The target is a MoaD/ThiS family protein from Chloroflexota.

Target sequence: MKIEVNLVAAYKLIAQKGRLTLELPEKSSVHDVIKAVVKTAPALKSHWLEKDGSPSQQLHPFLNGDDVSTLSEGLNTCLETGDSLEFIPPLSGG

Starting antibody Fv, numbered sequentially along each chain: VH: QVQLQESGPGLVKPSETLSLTCTVSGSSLSKYDFHWVRQPPGKGLEGLGVIYDDSSVRYNSALMSRVTISKDNSKSQVSLKMSSLTAADTAVYYCARSKSNYQLDVWGQGTTVTVSS VL: DIQMTQSPSSLSASLGDRVTISCSASQGINLYVNWYQQKPDGTVKLLIYYTDDLQSGVPSRFSGSGSGTDYTLTISSLQPEDIATYYCQQALSYPLTFGGGTKLEIK

Computed backbone of the complex, before any changes:
């Protein structure tokens, strides 16, 4: 399945890219997209992941405009083809 | 601890239907995906199909006309049925659990099925 | 379907050797490769997922690498308990497909 990822502000500068189209296995989660972005743009690793590989608690992705933290499955929310994830640094508001 | 245990007949005749059950303990069937994988004697691993957490299924296209995978959440069981058996279906049959991204992180012990007249 | 070609099919090495096993996909798989160990008794374990992520409880002598179509599993110092057959698996798209296996033996 294909997912659009938008990196905003500081994340765009760190990754040197603002928009990604990722091909992932079916039933991939938001957490899986975070890992895929870090493998594609390793400079984001220290900003997005803890030492144990878990996502940073300061990371707030938006799925089709909704804050993922408000969804019942959180980062484990499964994605569908055509979904869009936006990653906004804390100072851009949300 | 998550444990998977396959069960079923060890010997089946050609043209019959194989029926296997995977009993899952320590894991919810509604949170994970479950796979059937087989290994013919002296050969490699072959995926047969997957049943997802939402109960939708995908099958190996080479076998999809003969294979049915289902689950019973109340019994914590995943089932495989395979029709029209031949000697080529002789194998060890495994069930395995995956999270997203098809990481088969827990495997059953495997059960040997011999198809012989 | 994505085909996985694994080499060598068998390998004999001494204790303490560095062992490398290769896997090649028929198309790009975007780092979605997993590695499994099958012990002689038939027990199967996940070793590495997503190219280079080590599964919990797996010794650090196991590592993975690769990109595009070409991936490797490395054992940095071969131990007696590493006698097994190793399989790669692409995890990008169904059907899941496995390499043909590499049977590892100790000299």
């Amino acid at each position: 399945m294909k997912i659009e990822v938008n990196l905003v502000a500081a994340y765009k500068l760190i990754a040197q890219k603002g928009r990604l189209t990722l091909e992932l296995p079916e039933k991939s989660s938001v957490h899986d997209v975070i890992k895929a972005v870090v493998k594609t743009a390793p400079a984001l690793k220290s900003h997005w992941l803890e030492k144990d590989g878990s996502p940073s608690q300061q990371l707030h992705p938006f799925l089709n405009g909704d804050d993922v933290s408000t969804l019942s499955e959180g980062l484990n929310t499964c994605l569908e083809t055509g979904d869009s994830l936006e990653f906004i640094p804390p100072l851009s508001g949300g | 601890q998550v444990q998977l245990q396959e069960s079923g007949p060890g010997l089946v005749k050609p043209s019959e239907t194989l029926s296997l059950t995977c009993t899952v303990s320590g894991s919810s069937l509604s949170k994970y995906d479950f796979h059937w994988v087989r290994q013919p004697p002296g050969k490699g691993l072959e995926g047969l199909g997957v049943i997802y957490d939402d109960s939708s299924v995908r099958y190996n296209s080479a076998l999809m006309s003969r294979v049915t995978i289902s689950k019973d959440n109340s019994k914590s069981q995943v089932s495989l049925k395979m029709s029209s058996l031949t000697a080529a279906d002789t194998a060890v049959y495994y069930c395995a659990r995956s999270k997203s991204n098809y990481q088969l992180d827990v495997w059953g012990q495997g059960t040997t099925v011999t198809v012989s007249s | 379907d994505i085909q996985m070609t694994q080499s060598p099919s068998s390998l004999s090495a001494s204790l303490g050797d560095r062992v490398t096993i290769s896997c090649s996909a028929s198309q790009g798989i975007n780092l979605y490769v997993n590695w499994y160990q099958q012990k002689p008794d038939g027990t199967v374990k996940l070793l590495i997922y997503y190219t280079d992520d080590l599964q919990s409880g797996v010794p650090s002598r196991f590592s993975g690498s690769g990109s595009g179509t070409d991936y490797t599993l490395t054992i940095s110092s071969l131990q007696p308990e590493d006698i097994a057959t190793y399989y790669c698996q692409q995890a990008l798209s169904y059907p899941l497909t496995f390499g043909g296996g590499t049977k590892l033996e100790i000299k």

All structures and changes in binding described here are computed predictions, not measurements.

## Variant 1

VH N101→P replaces a residue that contacts target P25 and D32 and hydrogen-bonds to target S28; VL N30→Y replaces one that grazes target E23. With both, the binder is predicted to hold the target more firmly, and this variant becomes the parent. Proline keeps only the target P25 contact, while tyrosine lies against target E23. A stiffer CDR-H3 or the added aromatic surface may outweigh the lost hydrogen bond.

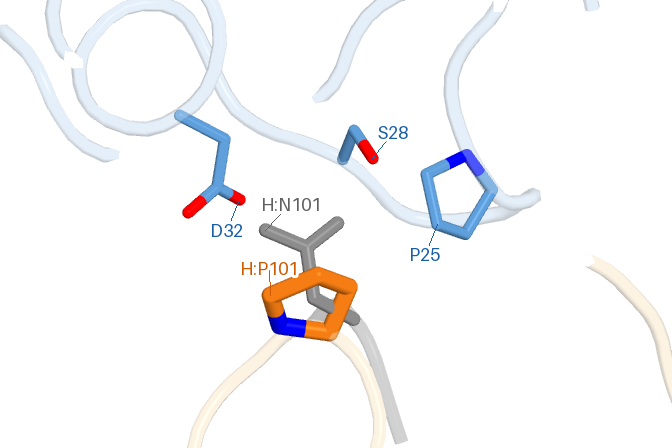
VH N101→P (old side chain gray, new orange) beside target P25, S28 and D32 (blue). These views use one predicted model apiece and draw its polar contacts as dashes; the text goes by what most predictions agree on, which may be fewer bonds.

## Variant 2

VH Y32→D changes a residue without steady contact, VL Y30→N one resting on target E23, and VL A91→G one grazing target P25. The combination is a large predicted loss for binding and is dropped. No reliable complex emerges, so contacts cannot explain the result; a charge replacing the VH aromatic ring may disturb the loops.

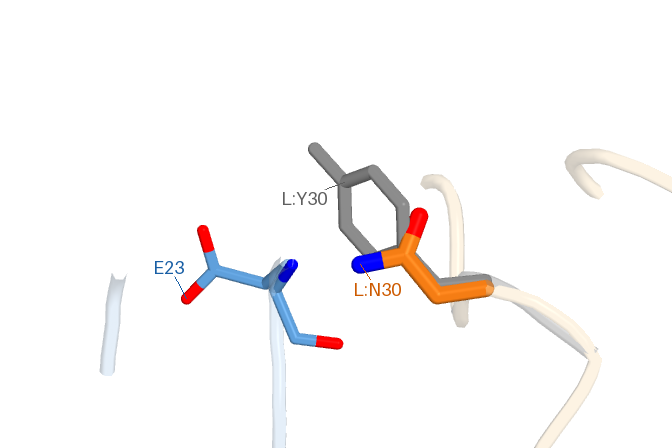
VL Y30→N near target E23, superimposed on the parent's pose.

## Variant 3

VH P101→T alters a contact with target P25, VL Y50→N a ring spanning target K35, A36 and K39, and VL L92→I a marginal contact with target E23–E26. Predicted binding under these substitutions is impaired, and the parent stays. Threonine shifts to target D32, and isoleucine fits against target E23–P25. Asparagine keeps only the backbone hydrogen bond with target K39, suggesting a cost to uncovering the target helix.

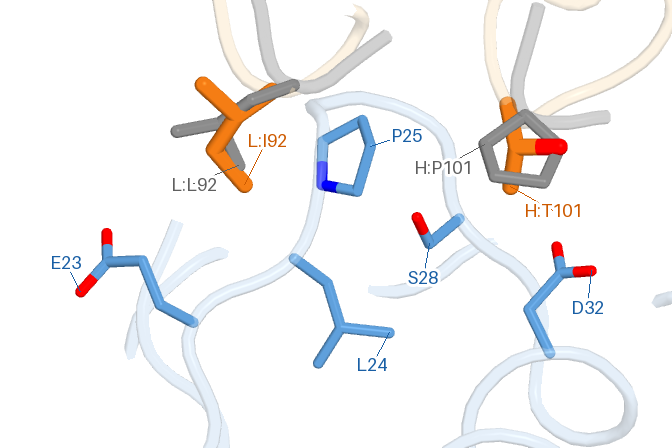
VL L92→I and VH P101→T with target E23–P25, S28 and D32.

## Variant 4

VH R58→Y replaces the salt-bridge partner of target E26, alongside VH P101→V at target P25 and VL L92→I near target E23–E26. Introducing them is expected to lower binding sharply, so none is kept. Valine meets target D32, isoleucine meets target E23–P25, and VH Y102 gains a hydrogen bond to the target E26 backbone. The new tyrosine makes no steady contact, and these gains probably cannot offset losing the salt bridge, the proline or both.

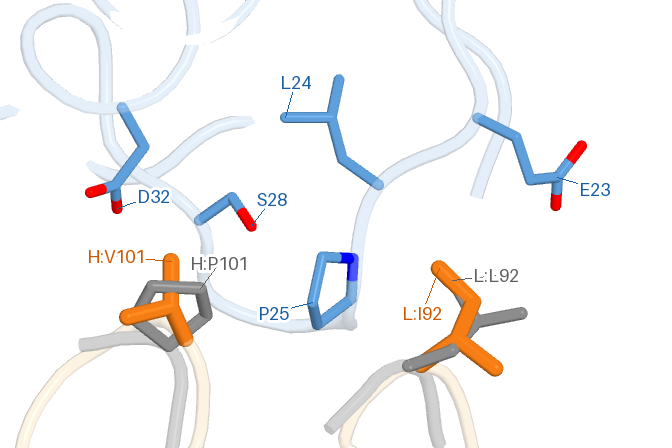
VL L92→I and VH P101→V with target E23–P25, S28 and D32.

## Variant 5

VL Y32→I replaces the ring on target L24 and P25, and VL D52→E lengthens an acid paired with target K39. Together they make predicted binding much weaker and are discarded. The complex cannot be placed with confidence, but branched isoleucine may be a poor substitute for a flat ring on this nonpolar patch.

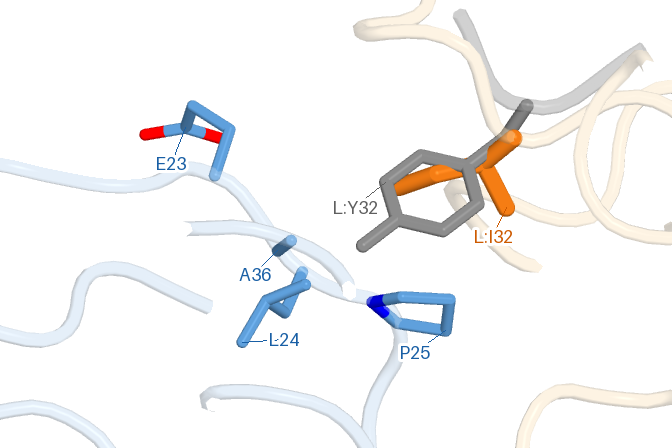
VL Y32→I with target E23–P25 and A36.

## Variant 6

VH D54→N neutralizes a partner of target K27, VL Y32→F alters the ring on target L24 and P25, and VL Y50→A truncates the ring on target K35, A36 and K39. If all are introduced, the predicted verdict is severe impairment; the parent stands. Phenylalanine preserves its contacts, but alanine retains only the backbone hydrogen bond with target K39. Target K27 loses its salt bridge and its hydrogen bond with VH S56, though its backbone gains one with VH S100. The losses at target K27 and the helix are the likelier causes.

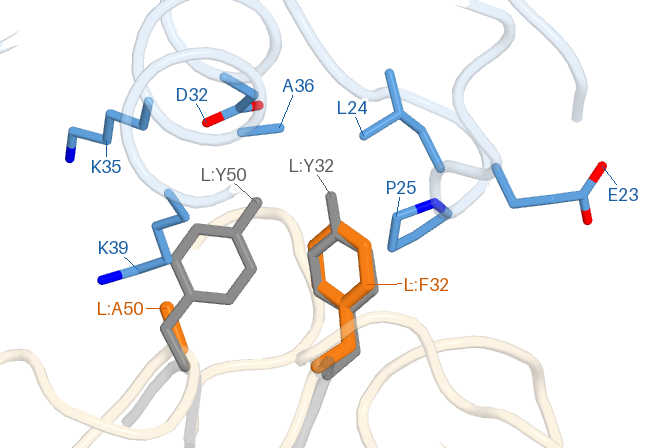
VL Y32→F and Y50→A with target L24, P25, K35, A36 and K39.

## Variant 7

VH S100→I removes a hydroxyl at a position hydrogen-bonded to target D32, VL Y30→Q replaces the ring on target E23, and VL D53→E extends an acid paired with target K39. With these, the modelled binder holds the target far less firmly, and the parent remains. No dependable pose results; one possibility is that bulky, nonpolar isoleucine fits badly beside target D32.

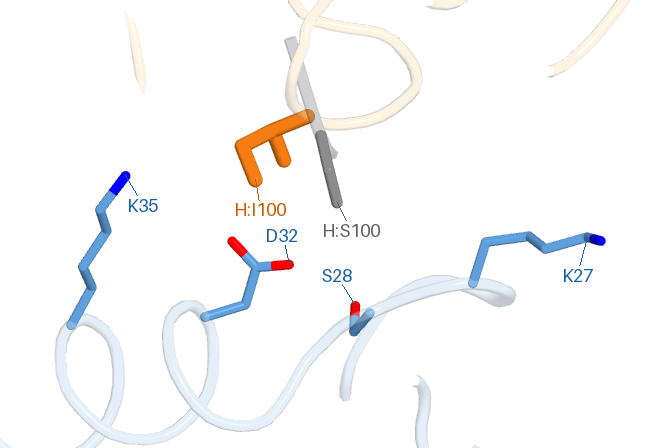
VH S100→I near target K27, S28, D32 and K35, superimposed on the parent's pose.

## Variant 8

VL Y32→W enlarges the ring on target L24 and P25, VL D53→G removes a partner of target K39, and VL L92→I reshapes a glancing contact with target E23–E26. The set is a large computed loss for binding and is not retained. Tryptophan and isoleucine both contact target L24 and P25, and tryptophan hydrogen-bonds to the target E23 backbone. Glycine makes no lasting contact, so the missing salt bridge or the larger ring may be responsible.

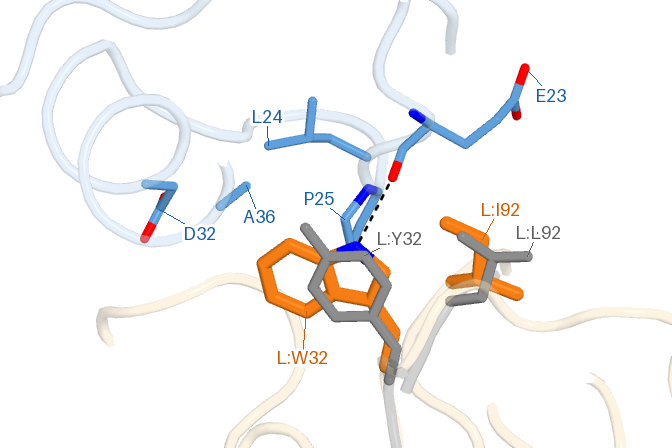
VL Y32→W and L92→I with target E23–P25, D32 and A36.

## Variant 9

VH Y102→D and VL Y32→L replace rings that lie on target P25, the latter also reaching target L24. Predicted binding under this pair is greatly impaired, leaving the parent in place. No trustworthy pose is found. Proline stacks well against aromatic rings, so removing both plausibly dismantles the seat for target P25.

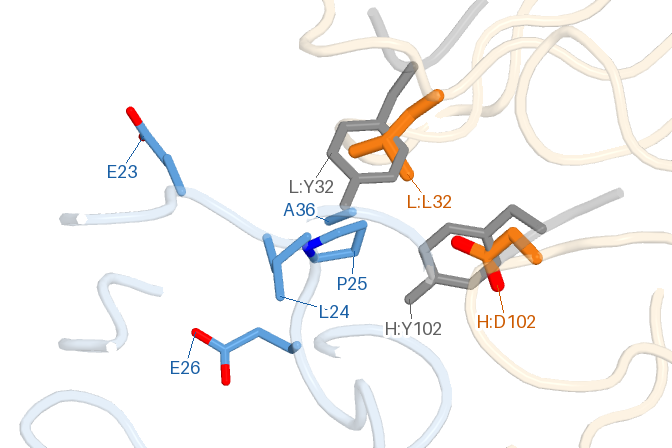
VL Y32→L and VH Y102→D with target E23–E26 and A36.

## Variant 10

VL L31→W enlarges a residue that skims target K39, while VH D53→K and VL S93→K change residues without steady contacts. Introducing them is predicted to raise binding, and this variant becomes the parent. Tryptophan lies against target K39; neither new lysine engages. VL D53 switches from target K39 to K35, VL L92 settles onto target E23 and L24, and VL Y50 leaves target A36. Indole covering the target lysine's hydrocarbon stem is a plausible benefit, though it is not isolated.

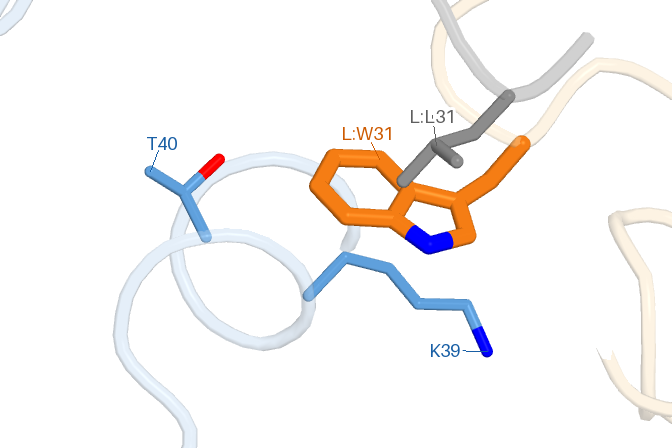
VL L31→W with target K39 and T40.

## Variant 11

VH S56→D replaces a hydrogen-bond partner of target K27, and VL Y94→L a residue without steady contact. The pair makes predicted binding little different and is not carried forward. Aspartate rests against target K27 and forms a salt bridge, while leucine stays unengaged. Because VH D54 already pairs with that lysine, another acid may add little here.

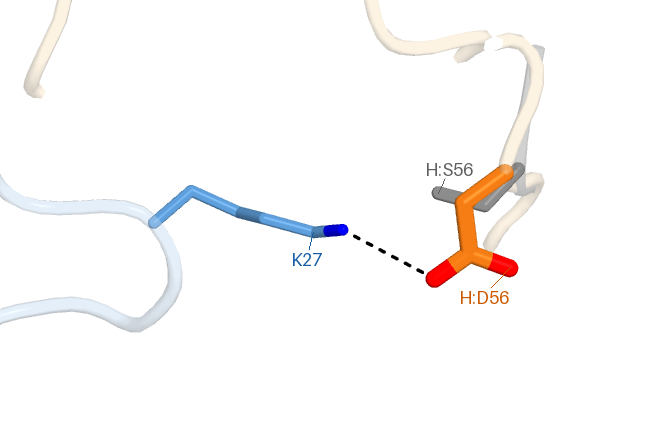
VH S56→D with target K27.

## Variant 12

VL Q55→H and VL Y94→L change residues lacking steady contacts, and VL A91→G trims one that brushes target P25. If these are introduced, the computed verdict is essentially no change, and the parent is kept. Contacts stay as they were, suggesting that these positions are peripheral.

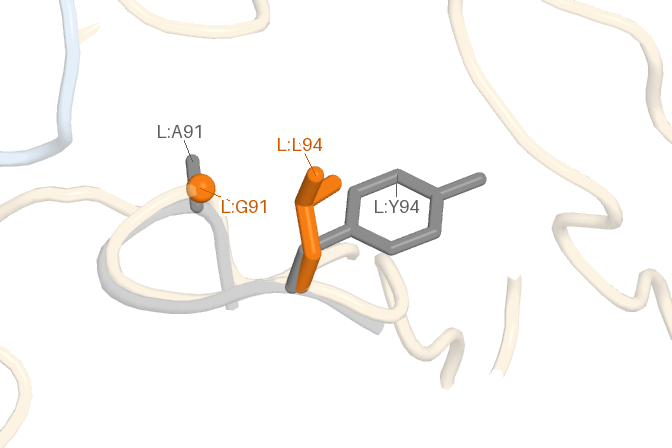
VL A91→G and Y94→L, with no target residue near enough to draw.

## Variant 13

VH S56→G and VH R58→N replace the partners of target K27 and E26, respectively, and VL L92→N replaces a leucine on target E23 and L24. With these, the binder is expected to hold the target less firmly, so they are dropped. Both VH positions disengage, and VL N92 merely grazes target P25. Lost polar bonds and lost nonpolar packing may both contribute.

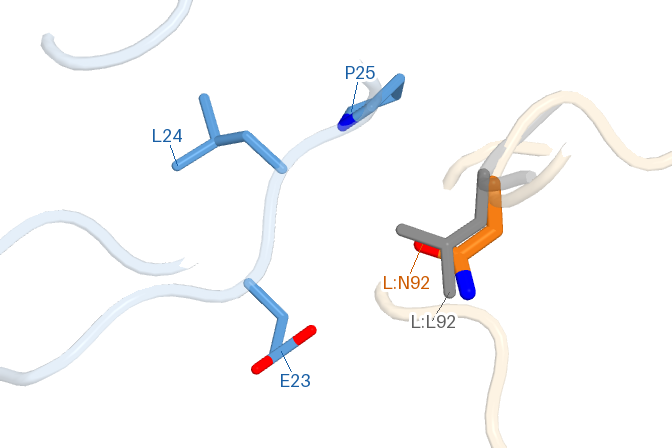
VL L92→N with target E23–P25.

## Variant 14

VH D54→E lengthens the acid paired with target K27, and VL Y50→W enlarges the ring on target K35 and K39. The pair is a predicted loss for binding, and the parent stays. The salt bridge survives, and tryptophan adds target A36 to the existing contacts, so the contacts do not explain the decline.

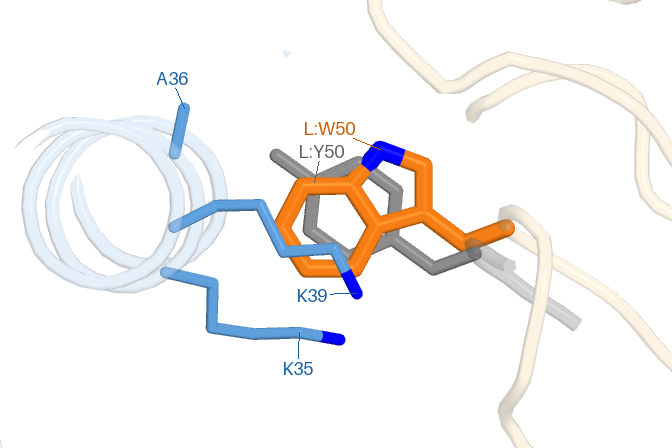
VL Y50→W with target K35, A36 and K39.

## Variant 15

VH Y52→T, D54→N and S56→R replace residues that hold target K27 by packing, a salt bridge and a hydrogen bond, respectively. Modelled binding under these substitutions is impaired, and none is retained. Threonine scarcely reaches the lysine, and the other two disengage. Removing an acid and adding arginine probably makes this site less hospitable to a positive charge.

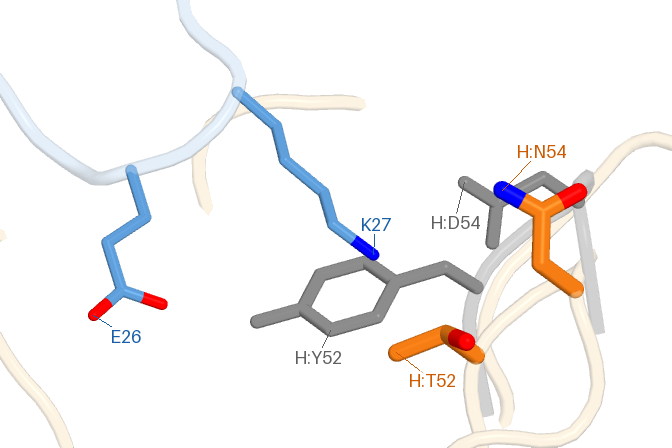
VH Y52→T and D54→N with target E26 and K27.

## Variant 16

VH R58→N replaces the partner of target E26, VL Y32→L the ring on target L24 and P25, and VL L92→K the leucine on target E23 and L24. Introducing them is predicted to lower binding greatly; the parent remains. Lysine pairs with target E23, and VL Y50 regains target A36. However, asparagine disengages, VL L32 reaches only target P25, and VL D53 loses target K35. The new charge pair apparently cannot repay the lost salt bridges and packing.

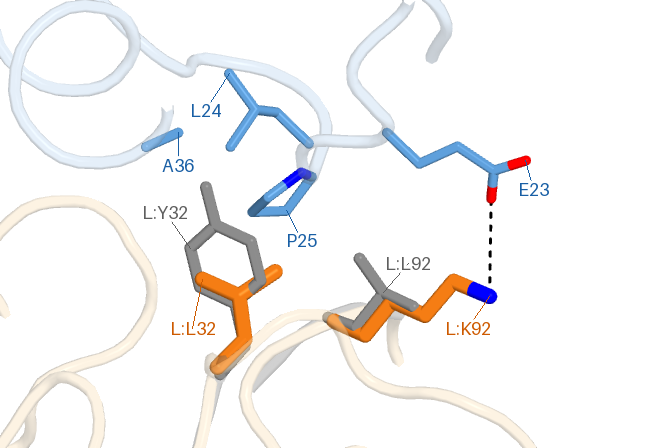
VL Y32→L and L92→K with target E23–P25 and A36.

## Variant 17

VH S56→D changes a hydrogen-bond partner of target K27, VL Y30→N the ring on target E23, and VL A91→V a residue grazing target P25. Together they make predicted binding stronger and are carried forward. Aspartate lies against target K27 in a salt bridge, asparagine hydrogen-bonds to the target E23 backbone, and valine remains marginal. VL K93 now pairs with target E23, and VH P101 reaches target D32. Since VH S56→D brings no clear gain in variant 11, the benefit may depend on the VL substitutions, perhaps by freeing target E23 to meet the lysine.

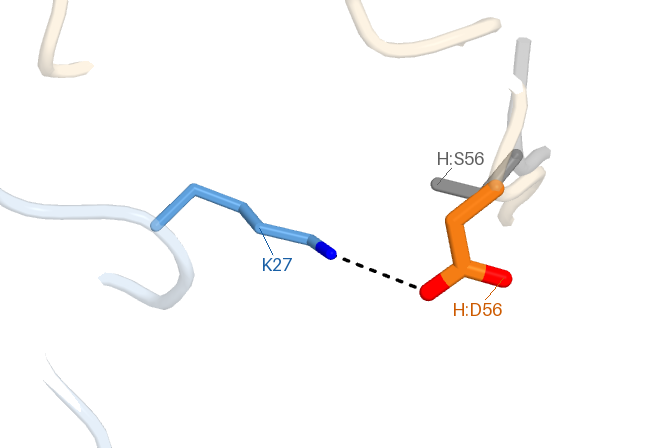
VH S56→D with target K27.

## Final design

Variant 17 is the best overall, with a confidently modelled interface and far better predicted binding than the start. It carries VH D53→K, S56→D and N101→P, and VL L31→W, A91→V and S93→K; VL position 30 is again asparagine.

Final sequence: VH: QVQLQESGPGLVKPSETLSLTCTVSGSSLSKYDFHWVRQPPGKGLEGLGVIYKDSDVRYNSALMSRVTISKDNSKSQVSLKMSSLTAADTAVYYCARSKSPYQLDVWGQGTTVTVSS VL: DIQMTQSPSSLSASLGDRVTISCSASQGINWYVNWYQQKPDGTVKLLIYYTDDLQSGVPSRFSGSGSGTDYTLTISSLQPEDIATYYCQQVLKYPLTFGGGTKLEIK

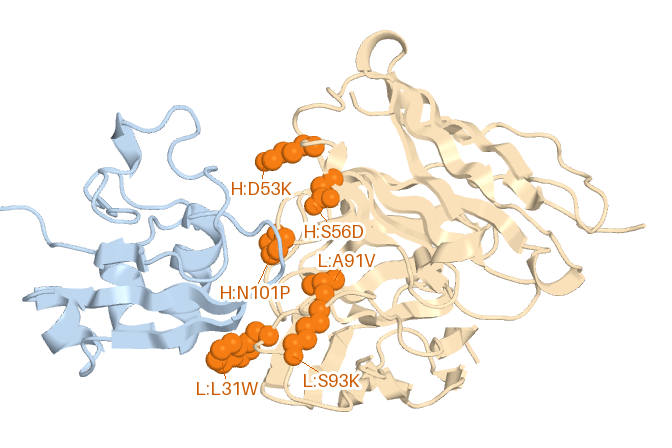
The final complex, with the target pale blue, the binder pale orange and side chains that differ from the start as orange spheres.

The predictions favor an aromatic seat for target P25, formed by VL Y32 and VH Y102 and flanked by nonpolar VH P101 and VL L92. Around it they favor complementary polar groups: VH R58 for target E26, VL K93 for target E23, VH D54 and D56 beside aromatic VH Y52 for target K27, and small VH S100 for target D32. The helical target lysines K35 and K39 are best served by rings at VL 31 and 50 and aspartates at VL 52 and 53.

Although substitutions always come in groups, the predictions argue against aliphatic residues at VL 32, replacing VL Y50, and removing the charges at VH 54, VH 58 or VL 53. Extra contacts alone do not ensure better predicted binding, particularly when an existing salt bridge is lost in exchange.